# Reading a nanobody interface with a CARDB domain-containing protein

A leucine in a loop of our target, a CARDB domain-containing protein from Thermaceae, meets both CDR1 and CDR2 of the starting nanobody. Neighboring loops and strands complete the site.

Target sequence: MRILHVCTGVMLMATSGLALQSPYHLKVLSWSCQLSPRDAWVRGTVRNIGDRPLQDVRASARVLGRGLRVATNSAPIRARILRPGETASFSVRVPTYFDSKRRCELGFRNPALIQIASLIPDPR

Starting nanobody: EVQLVESGGGLVQPGRSLTLSCAASGFTLRWDTMGWYRQAPGKQRELVAAIMDDDTYYADSVKGRFTISRDNAKNSIYLQMNSLRPEDTALYYCARTRFGIRANLPVWGQGTQVTVSS

A model of the two together, with the target as the first chain:
Amino acid sequence: MRILHVCTGVMLMATSGLALQSPYHLKVLSWSCQLSPRDAWVRGTVRNIGDRPLQDVRASARVLGRGLRVATNSAPIRARILRPGETASFSVRVPTYFDSKRRCELGFRNPALIQIASLIPDPR
Amino acid sequence: EVQLVESGGGLVQPGRSLTLSCAASGFTLRWDTMGWYRQAPGKQRELVAAIMDDDTYYADSVKGRFTISRDNAKNSIYLQMNSLRPEDTALYYCARTRFGIRANLPVWGQGTQVTVSS
Repeated sequence: MRILHVCTGVMLMATSGLALQSPYHLKVLSWSCQLSPRDAWVRGTVRNIGDRPLQDVRASARVLGRGLRVATNSAPIRARILRPGETASFSVRVPTYFDSKRRCELGFRNPALIQIASLIPDPR
Repeated sequence: EVQLVESGGGLVQPGRSLTLSCAASGFTLRWDTMGWYRQAPGKQRELVAAIMDDDTYYADSVKGRFTISRDNAKNSIYLQMNSLRPEDTALYYCARTRFGIRANLPVWGQGTQVTVSS
């Protein structure tokens, strides 16, 4: 016997409906940072795990080098509107001005510059 | 421990100016999005201004009157509020949304009260 579905409303489904709502709106399913001599490519996929559509989301990437050197860039995710449960890819090219590349960082922001609460795993 | 401490609020007459300050400790705010929010009684909290890198954002209701700035050496942000109006009366909060690769939940200060009244 299956645990009760959300669609088939019962008292247990009502209590399950009070189950934890993640404070995060985005979950990155996977991503990588590919380093080249003069740039880095940050690519991956992201899912809306919230309960509202998200518009105009941008993926932001940071490449950290030796001596506190930092290069940054952003690009729109490949969906103008990302609805609950939907997934979109992203690809951000980060031109660098330094040869020593140590690591990459990833984030997401809205048009008002506010970072969108996101679950971001380690890169592959 | 990550903390944000707001200061500079007070009671002022319409048309006057105030400068709010937000001092950060436990992190370096250089690479994060920092923002000023306000909440008036009985209203929802609203974004007033934000700064990330060299970019700034302002709500339409304050554009041209308010200026956000960042001082990396003091690990602080400021909100210069000019031509204050009674509708600017609110509890003003500083907030951080971290640029990171794991979990980036916002951090809030306790707020500083601004009251604009004749």

That leucine is target L113, with each chain numbered sequentially rather than by an antibody scheme. Every structure and effect here comes from computational prediction, not measurement. Each mutant carries binder substitutions and is compared with the working design, the best so far.

## G100→N and N104→P

G100 grazes target L106 and I120, while N104 hydrogen-bonds to the target backbone at I116 and S118. With these substitutions, predicted binding is essentially unaffected, and the working design stays.

Neither new residue holds a contact. The pose shifts, loosening binder T33 and T97, while binder D53 gains a salt bridge to target R62. Gains and losses may cancel.

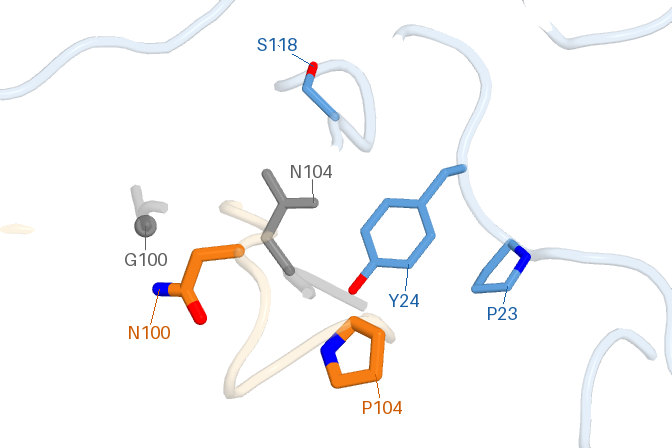
G100→N and N104→P near target P23, Y24 and S118, with old side chains gray (overlaid on the new pose), new ones orange and target residues blue. The close-ups each come from a single predicted structure, whose polar contacts are dashed; only those that persist from model to model count as bonds in the text.

## T56→S and Y57→D

T56 brushes target L113, and Y57 lies against A112 and L113. Swapping in serine and aspartate is predicted to leave a weaker binder.

No reliable pose emerges. A charged aspartate is plausibly a poor replacement for a ring covering nonpolar residues.

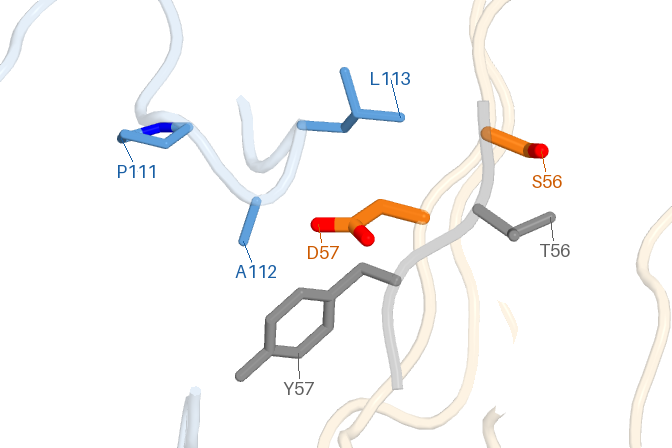
T56→S and Y57→D beside target P111, A112 and L113.

## T33→F and A103→F

T33 touches target L113 and I114, hydrogen-bonding to the L113 backbone and to Q115. A103 meets target Y24. If both become phenylalanine, the nanobody is expected to bind less strongly.

Its placement is uncertain. Phenylalanine lacks threonine's hydroxyl and may crowd the loop.

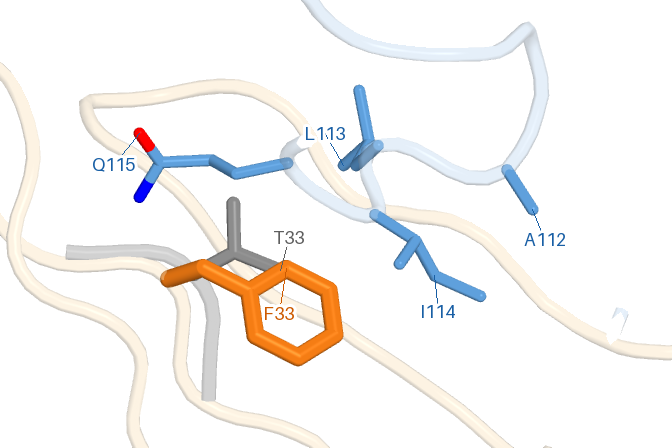
T33→F beside target L113, I114 and Q115.

## I101→D and N104→T

I101 rests on target E105, and N104 bonds to the target backbone at I116 and S118. This mutant's affinity is estimated to be far higher, and it becomes the working design.

D101 meets target I120, while T104 has no stable partner. Binder D53 gains a salt bridge to target R62 and binder F99 reaches L106, though T33 leaves I114. The benefit may therefore be indirect, and neither substitution can claim it alone.

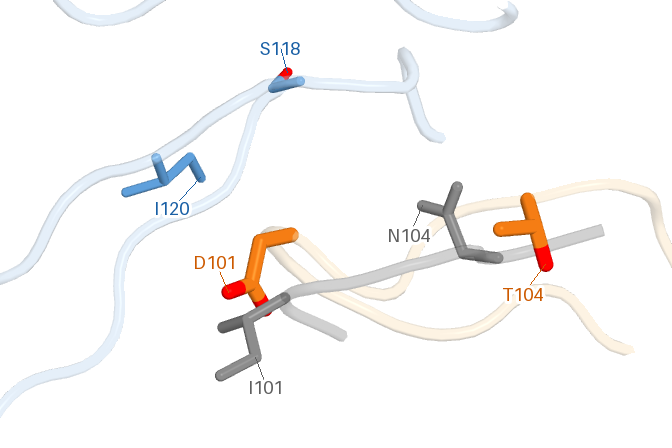
I101→D and N104→T near target S118 and I120, with the old binder overlaid on the new pose.

## W31→F and D101→Y

W31 touches target V70 and makes a backbone hydrogen bond with R62, while D101 contacts target I120. Here predicted binding suffers greatly.

The new residues keep the same partners, so the contacts do not explain the loss.

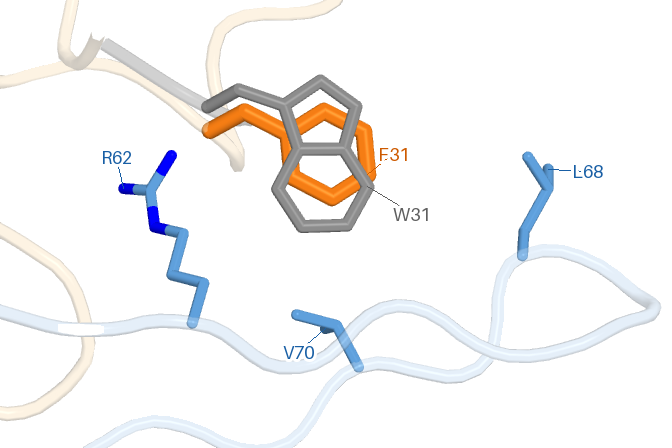
W31→F near target R62, L68 and V70.

## I51→N and D54→L

In CDR2, I51 skims target L113 and D54 skims target T72. Introducing asparagine and leucine is predicted to give a much weaker binder.

The complex cannot be modelled reliably. Since both old contacts are marginal, these positions may instead support the shape of CDR2.

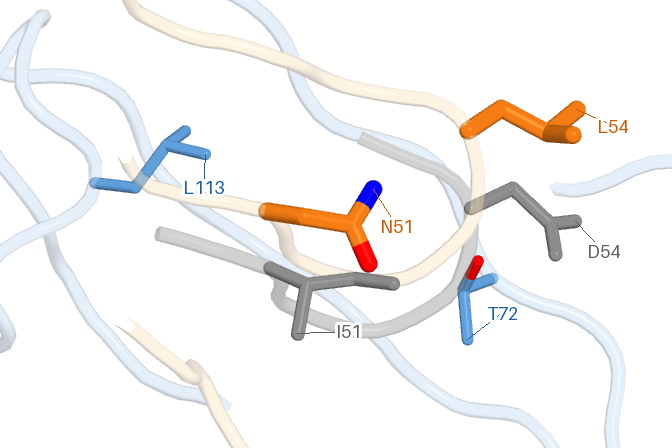
I51→N and D54→L near target T72 and L113.

## T33→L and M52→L

Both old residues lean on target L113, and T33 hydrogen-bonds to Q115. If both become leucine, the nanobody is expected to bind far less strongly.

No dependable pose results. Losing the T33 hydroxyl is a plausible cause, although the pair does not isolate it.

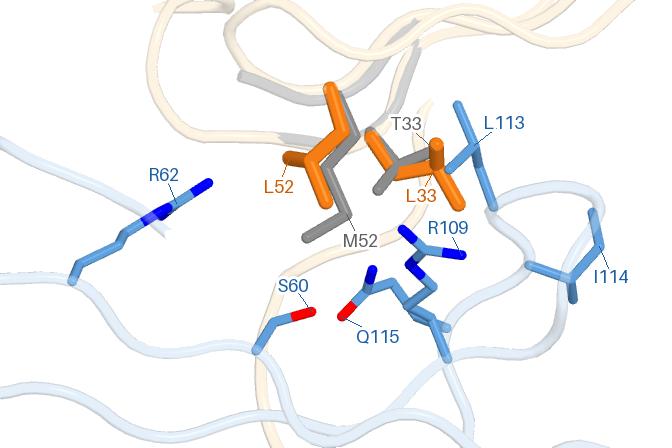
T33→L and M52→L, overlaid on the earlier pose, near target R62, L113 and Q115.

## T33→Q and F99→W

T33 holds target L113 and Q115, while F99 in CDR3 lies across target strand residues S60, R62 and E105 to G107. Estimated affinity falls far below that of the working design.

The new contacts are uncertain. Both replacements are larger and may overfill their spaces.

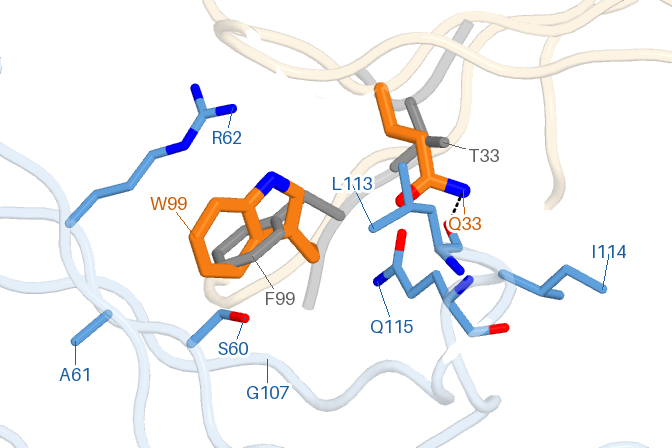
T33→Q and F99→W near target S60, R62, G107 and Q115.

## Y57→W and G100→Q

Y57 covers target A112 and L113, and G100 lightly touches target L106, G107, Q115, S118 and I120. With this pair, predicted binding suffers.

W57 keeps tyrosine's partners, but Q100 only grazes target E105, the pose shifts, and binder D101 loses I120. Added bulk may displace CDR3.

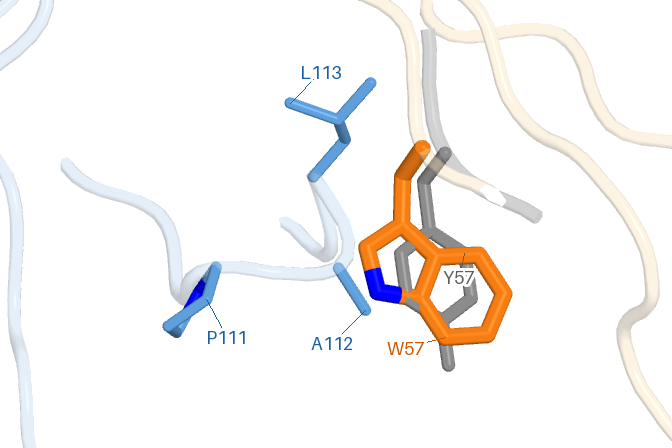
Y57→W beside target P111, A112 and L113.

## D101→I and L105→M

D101 contacts target I120, while L105 has no consistent partner. Swapping in isoleucine and methionine yields a stronger predicted binder, which becomes the working design.

I101 rests on target Y24 and makes a backbone hydrogen bond with it. Binder T104 gains target P23 and Y24, though M105 holds no contact. CDR3 may simply sit better. Since isoleucine is the starting residue, the earlier gain evidently does not require keeping D101.

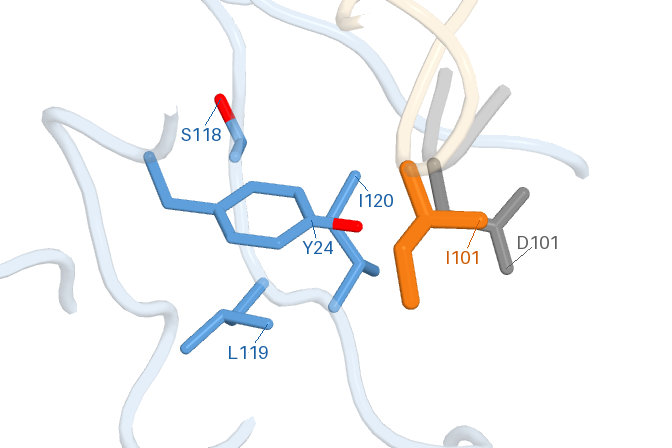
D101→I near target Y24, S118 and I120.

## I51→M and F99→L

I51 brushes target L113, and F99 spans the target strands. If they become methionine and leucine, the nanobody is expected to bind much less strongly.

The pose is unresolved. Leucine may be too small to replace the flat ring, though M51 could contribute.

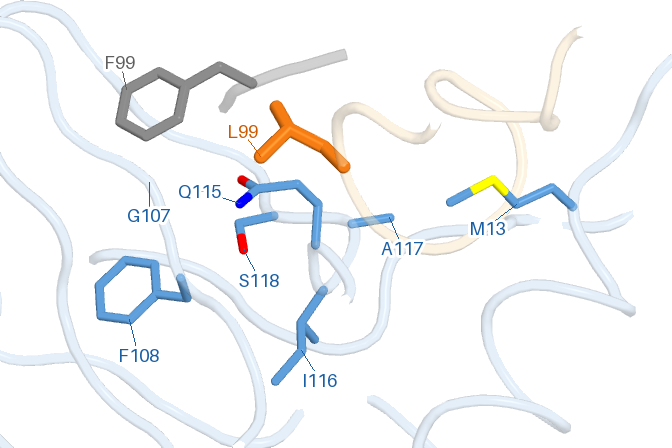
F99→L, overlaid on the earlier pose, near target G107, F108 and Q115.

## F99→I and I101→L

F99 covers the same strands, and I101 engages target Y24. This mutant's estimated affinity is far lower than the working design's.

In a shifted pose, I99 leaves the strands for target I114 and the Q115 backbone, while L101 merely skims target P23 and H25. Binder W31 and M52 gain contacts, but L47, T97 and T104 lose some. Again, an aliphatic residue seems a poor stand-in for F99.

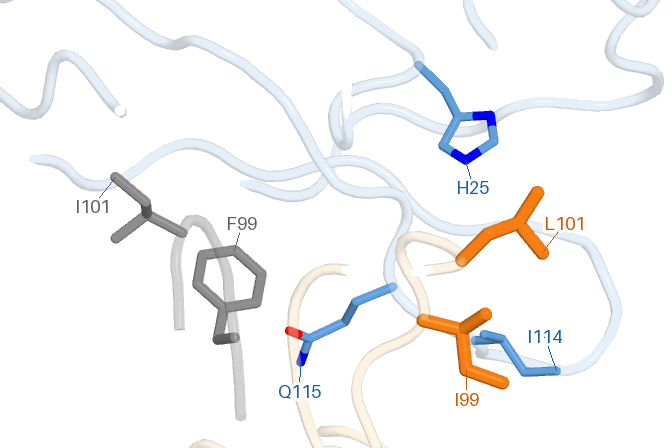
F99→I and I101→L near target H25, I114 and Q115, with the old binder overlaid on the new pose.

## T33→A and A103→S

T33 hydrogen-bonds to target L113 and Q115, and A103 grazes target Q115 to A117. Under these substitutions, predicted binding suffers badly.

A33 touches Q115 but makes neither bond, S103 finds no lasting partner, and binder I101 loses its bond to Y24. The missing hydrogen bonds probably contribute.

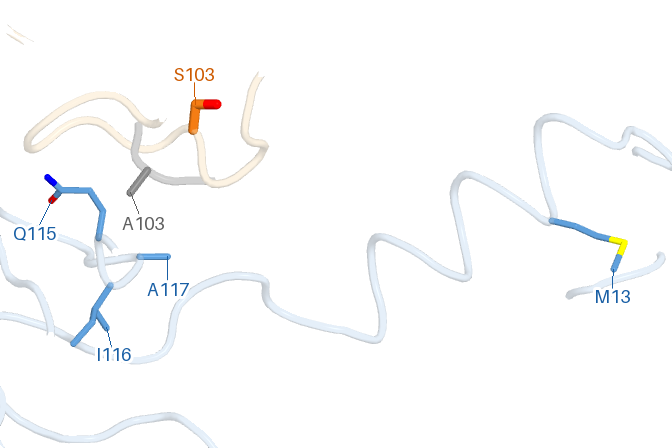
A103→S near target M13, Q115, I116 and A117.

## T33→N and D53→N

T33 bonds to the target's L113 loop, while D53 pairs with target R62 and touches T72. Putting asparagine at both is predicted to leave a far weaker binder.

No trustworthy pose appears. N53 removes a charge, and N33, although polar, may lack threonine's geometry.

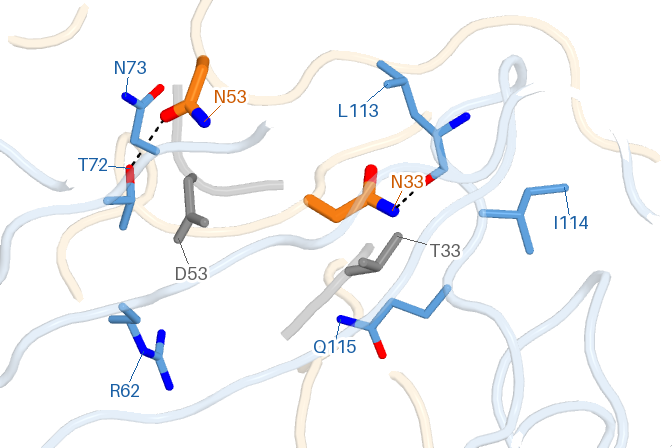
T33→N and D53→N near target R62, T72, L113 and Q115.

## M52→L and T97→H

M52 lies against target L113, and T97 in CDR3 against Q115. Given leucine and histidine, the nanobody is expected to bind more strongly, and this becomes the working design.

L52 keeps L113, while H97 reaches target I114 as well as Q115. Broader coverage of the loop may outweigh losing the binder's D53 salt bridge and I101 hydrogen bond. Leucine's acceptance at 52 also points to T33→L as the likelier cause of their earlier joint loss.

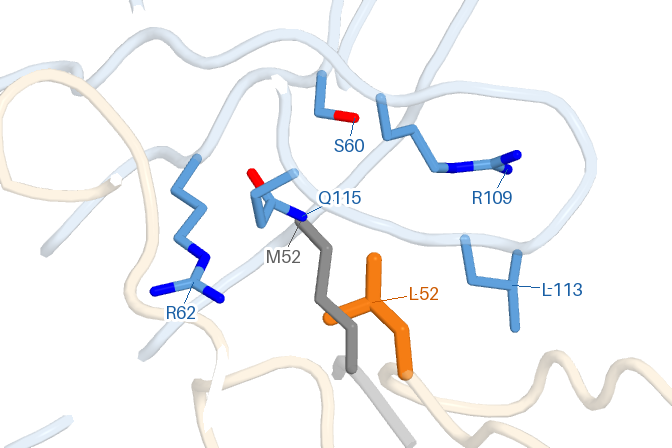
M52→L near target R62, R109, L113 and Q115.

## W31→F and T33→A

W31 engages target R62 and V70, and T33 holds target L113 to Q115. This mutant's affinity is estimated to be lower than the working design's.

F31 preserves its contacts and binder F99 gains target A61, but A33 only brushes L113. The lost threonine is the likelier cause.

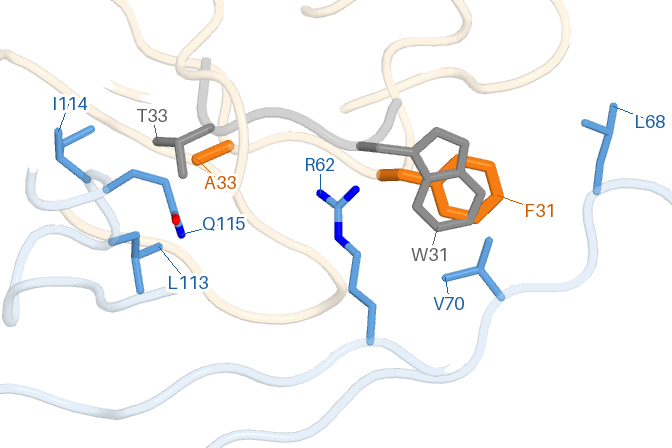
W31→F and T33→A near target R62, V70, L113 and Q115.

## W31→F and I101→Y

W31 meets target R62 and V70, while I101 now rests on target I120. Predicted binding is about unchanged, and the working design stays.

F31 keeps both partners, and Y101 skims target Y24, S118 and I120. The same residues accompany a large loss in an earlier design, so their effect apparently depends on the surrounding sequence.

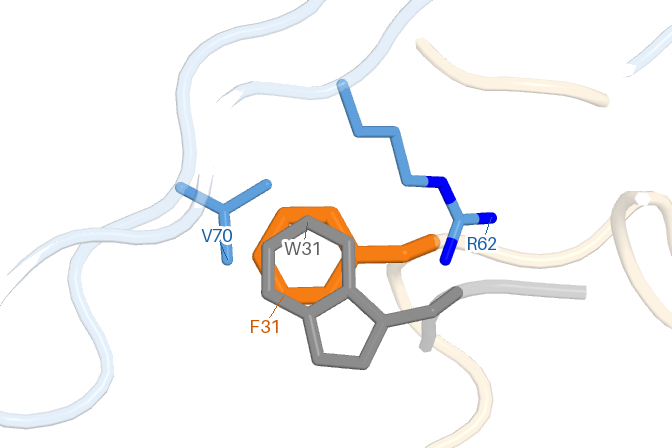
W31→F beside target R62 and V70.

## T33→L and A50→M

T33 grips target L113 to Q115, and A50 also touches L113. Swapping in leucine and methionine is predicted to leave a much weaker binder.

Its position is uncertain. The larger side chains may crowd L113, and leucine cannot supply threonine's hydrogen bonds.

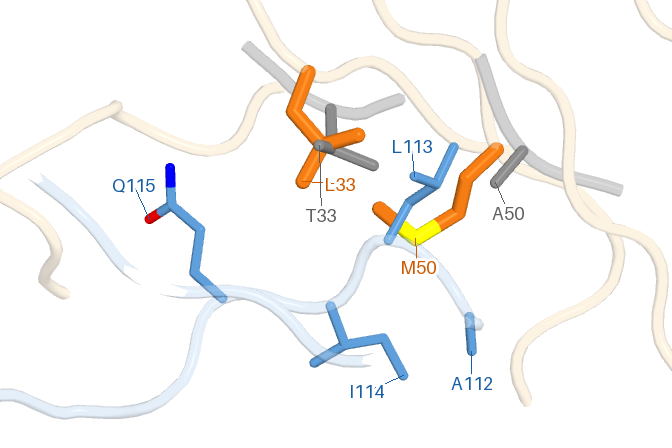
T33→L and A50→M beside target A112 to Q115.

## What this target wants

The best design carries M52→L, T97→H, N104→T and L105→M. It is predicted to bind far better than the start, with a confidently modelled interface.

Final nanobody: EVQLVESGGGLVQPGRSLTLSCAASGFTLRWDTMGWYRQAPGKQRELVAAILDDDTYYADSVKGRFTISRDNAKNSIYLQMNSLRPEDTALYYCARHRFGIRATMPVWGQGTQVTVSS

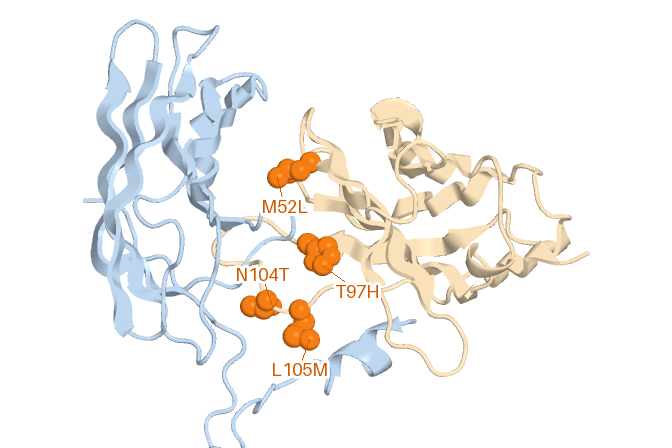
The final complex, with the target pale blue, the binder pale orange and side chains that differ from the start as orange spheres.

The predictions favor a largely nonpolar collar around target L113 and I114, built from binder L47, A50, L52 and Y57, with H97 covering I114 and Q115. Within it they favor a small hydrogen-bonding threonine at 33. Every mutant replacing T33 ranks lower, although each carries a second substitution. The same holds for F99, whose ring spans the target strands.

Around this core, binder D53 hydrogen-bonds to target T72, D55 forms a salt bridge with target R109, and aromatic W31 covers target V70. In CDR3, T104 meets target P23 and Y24, M105 reaches target M11, and position 101 accepts different chemistries depending on context.

The predictions thus favor keeping T33 and F99, avoiding charge at 57 and extra bulk at 50 or 100, and treating even lightly contacting CDR2 residues such as I51 with caution.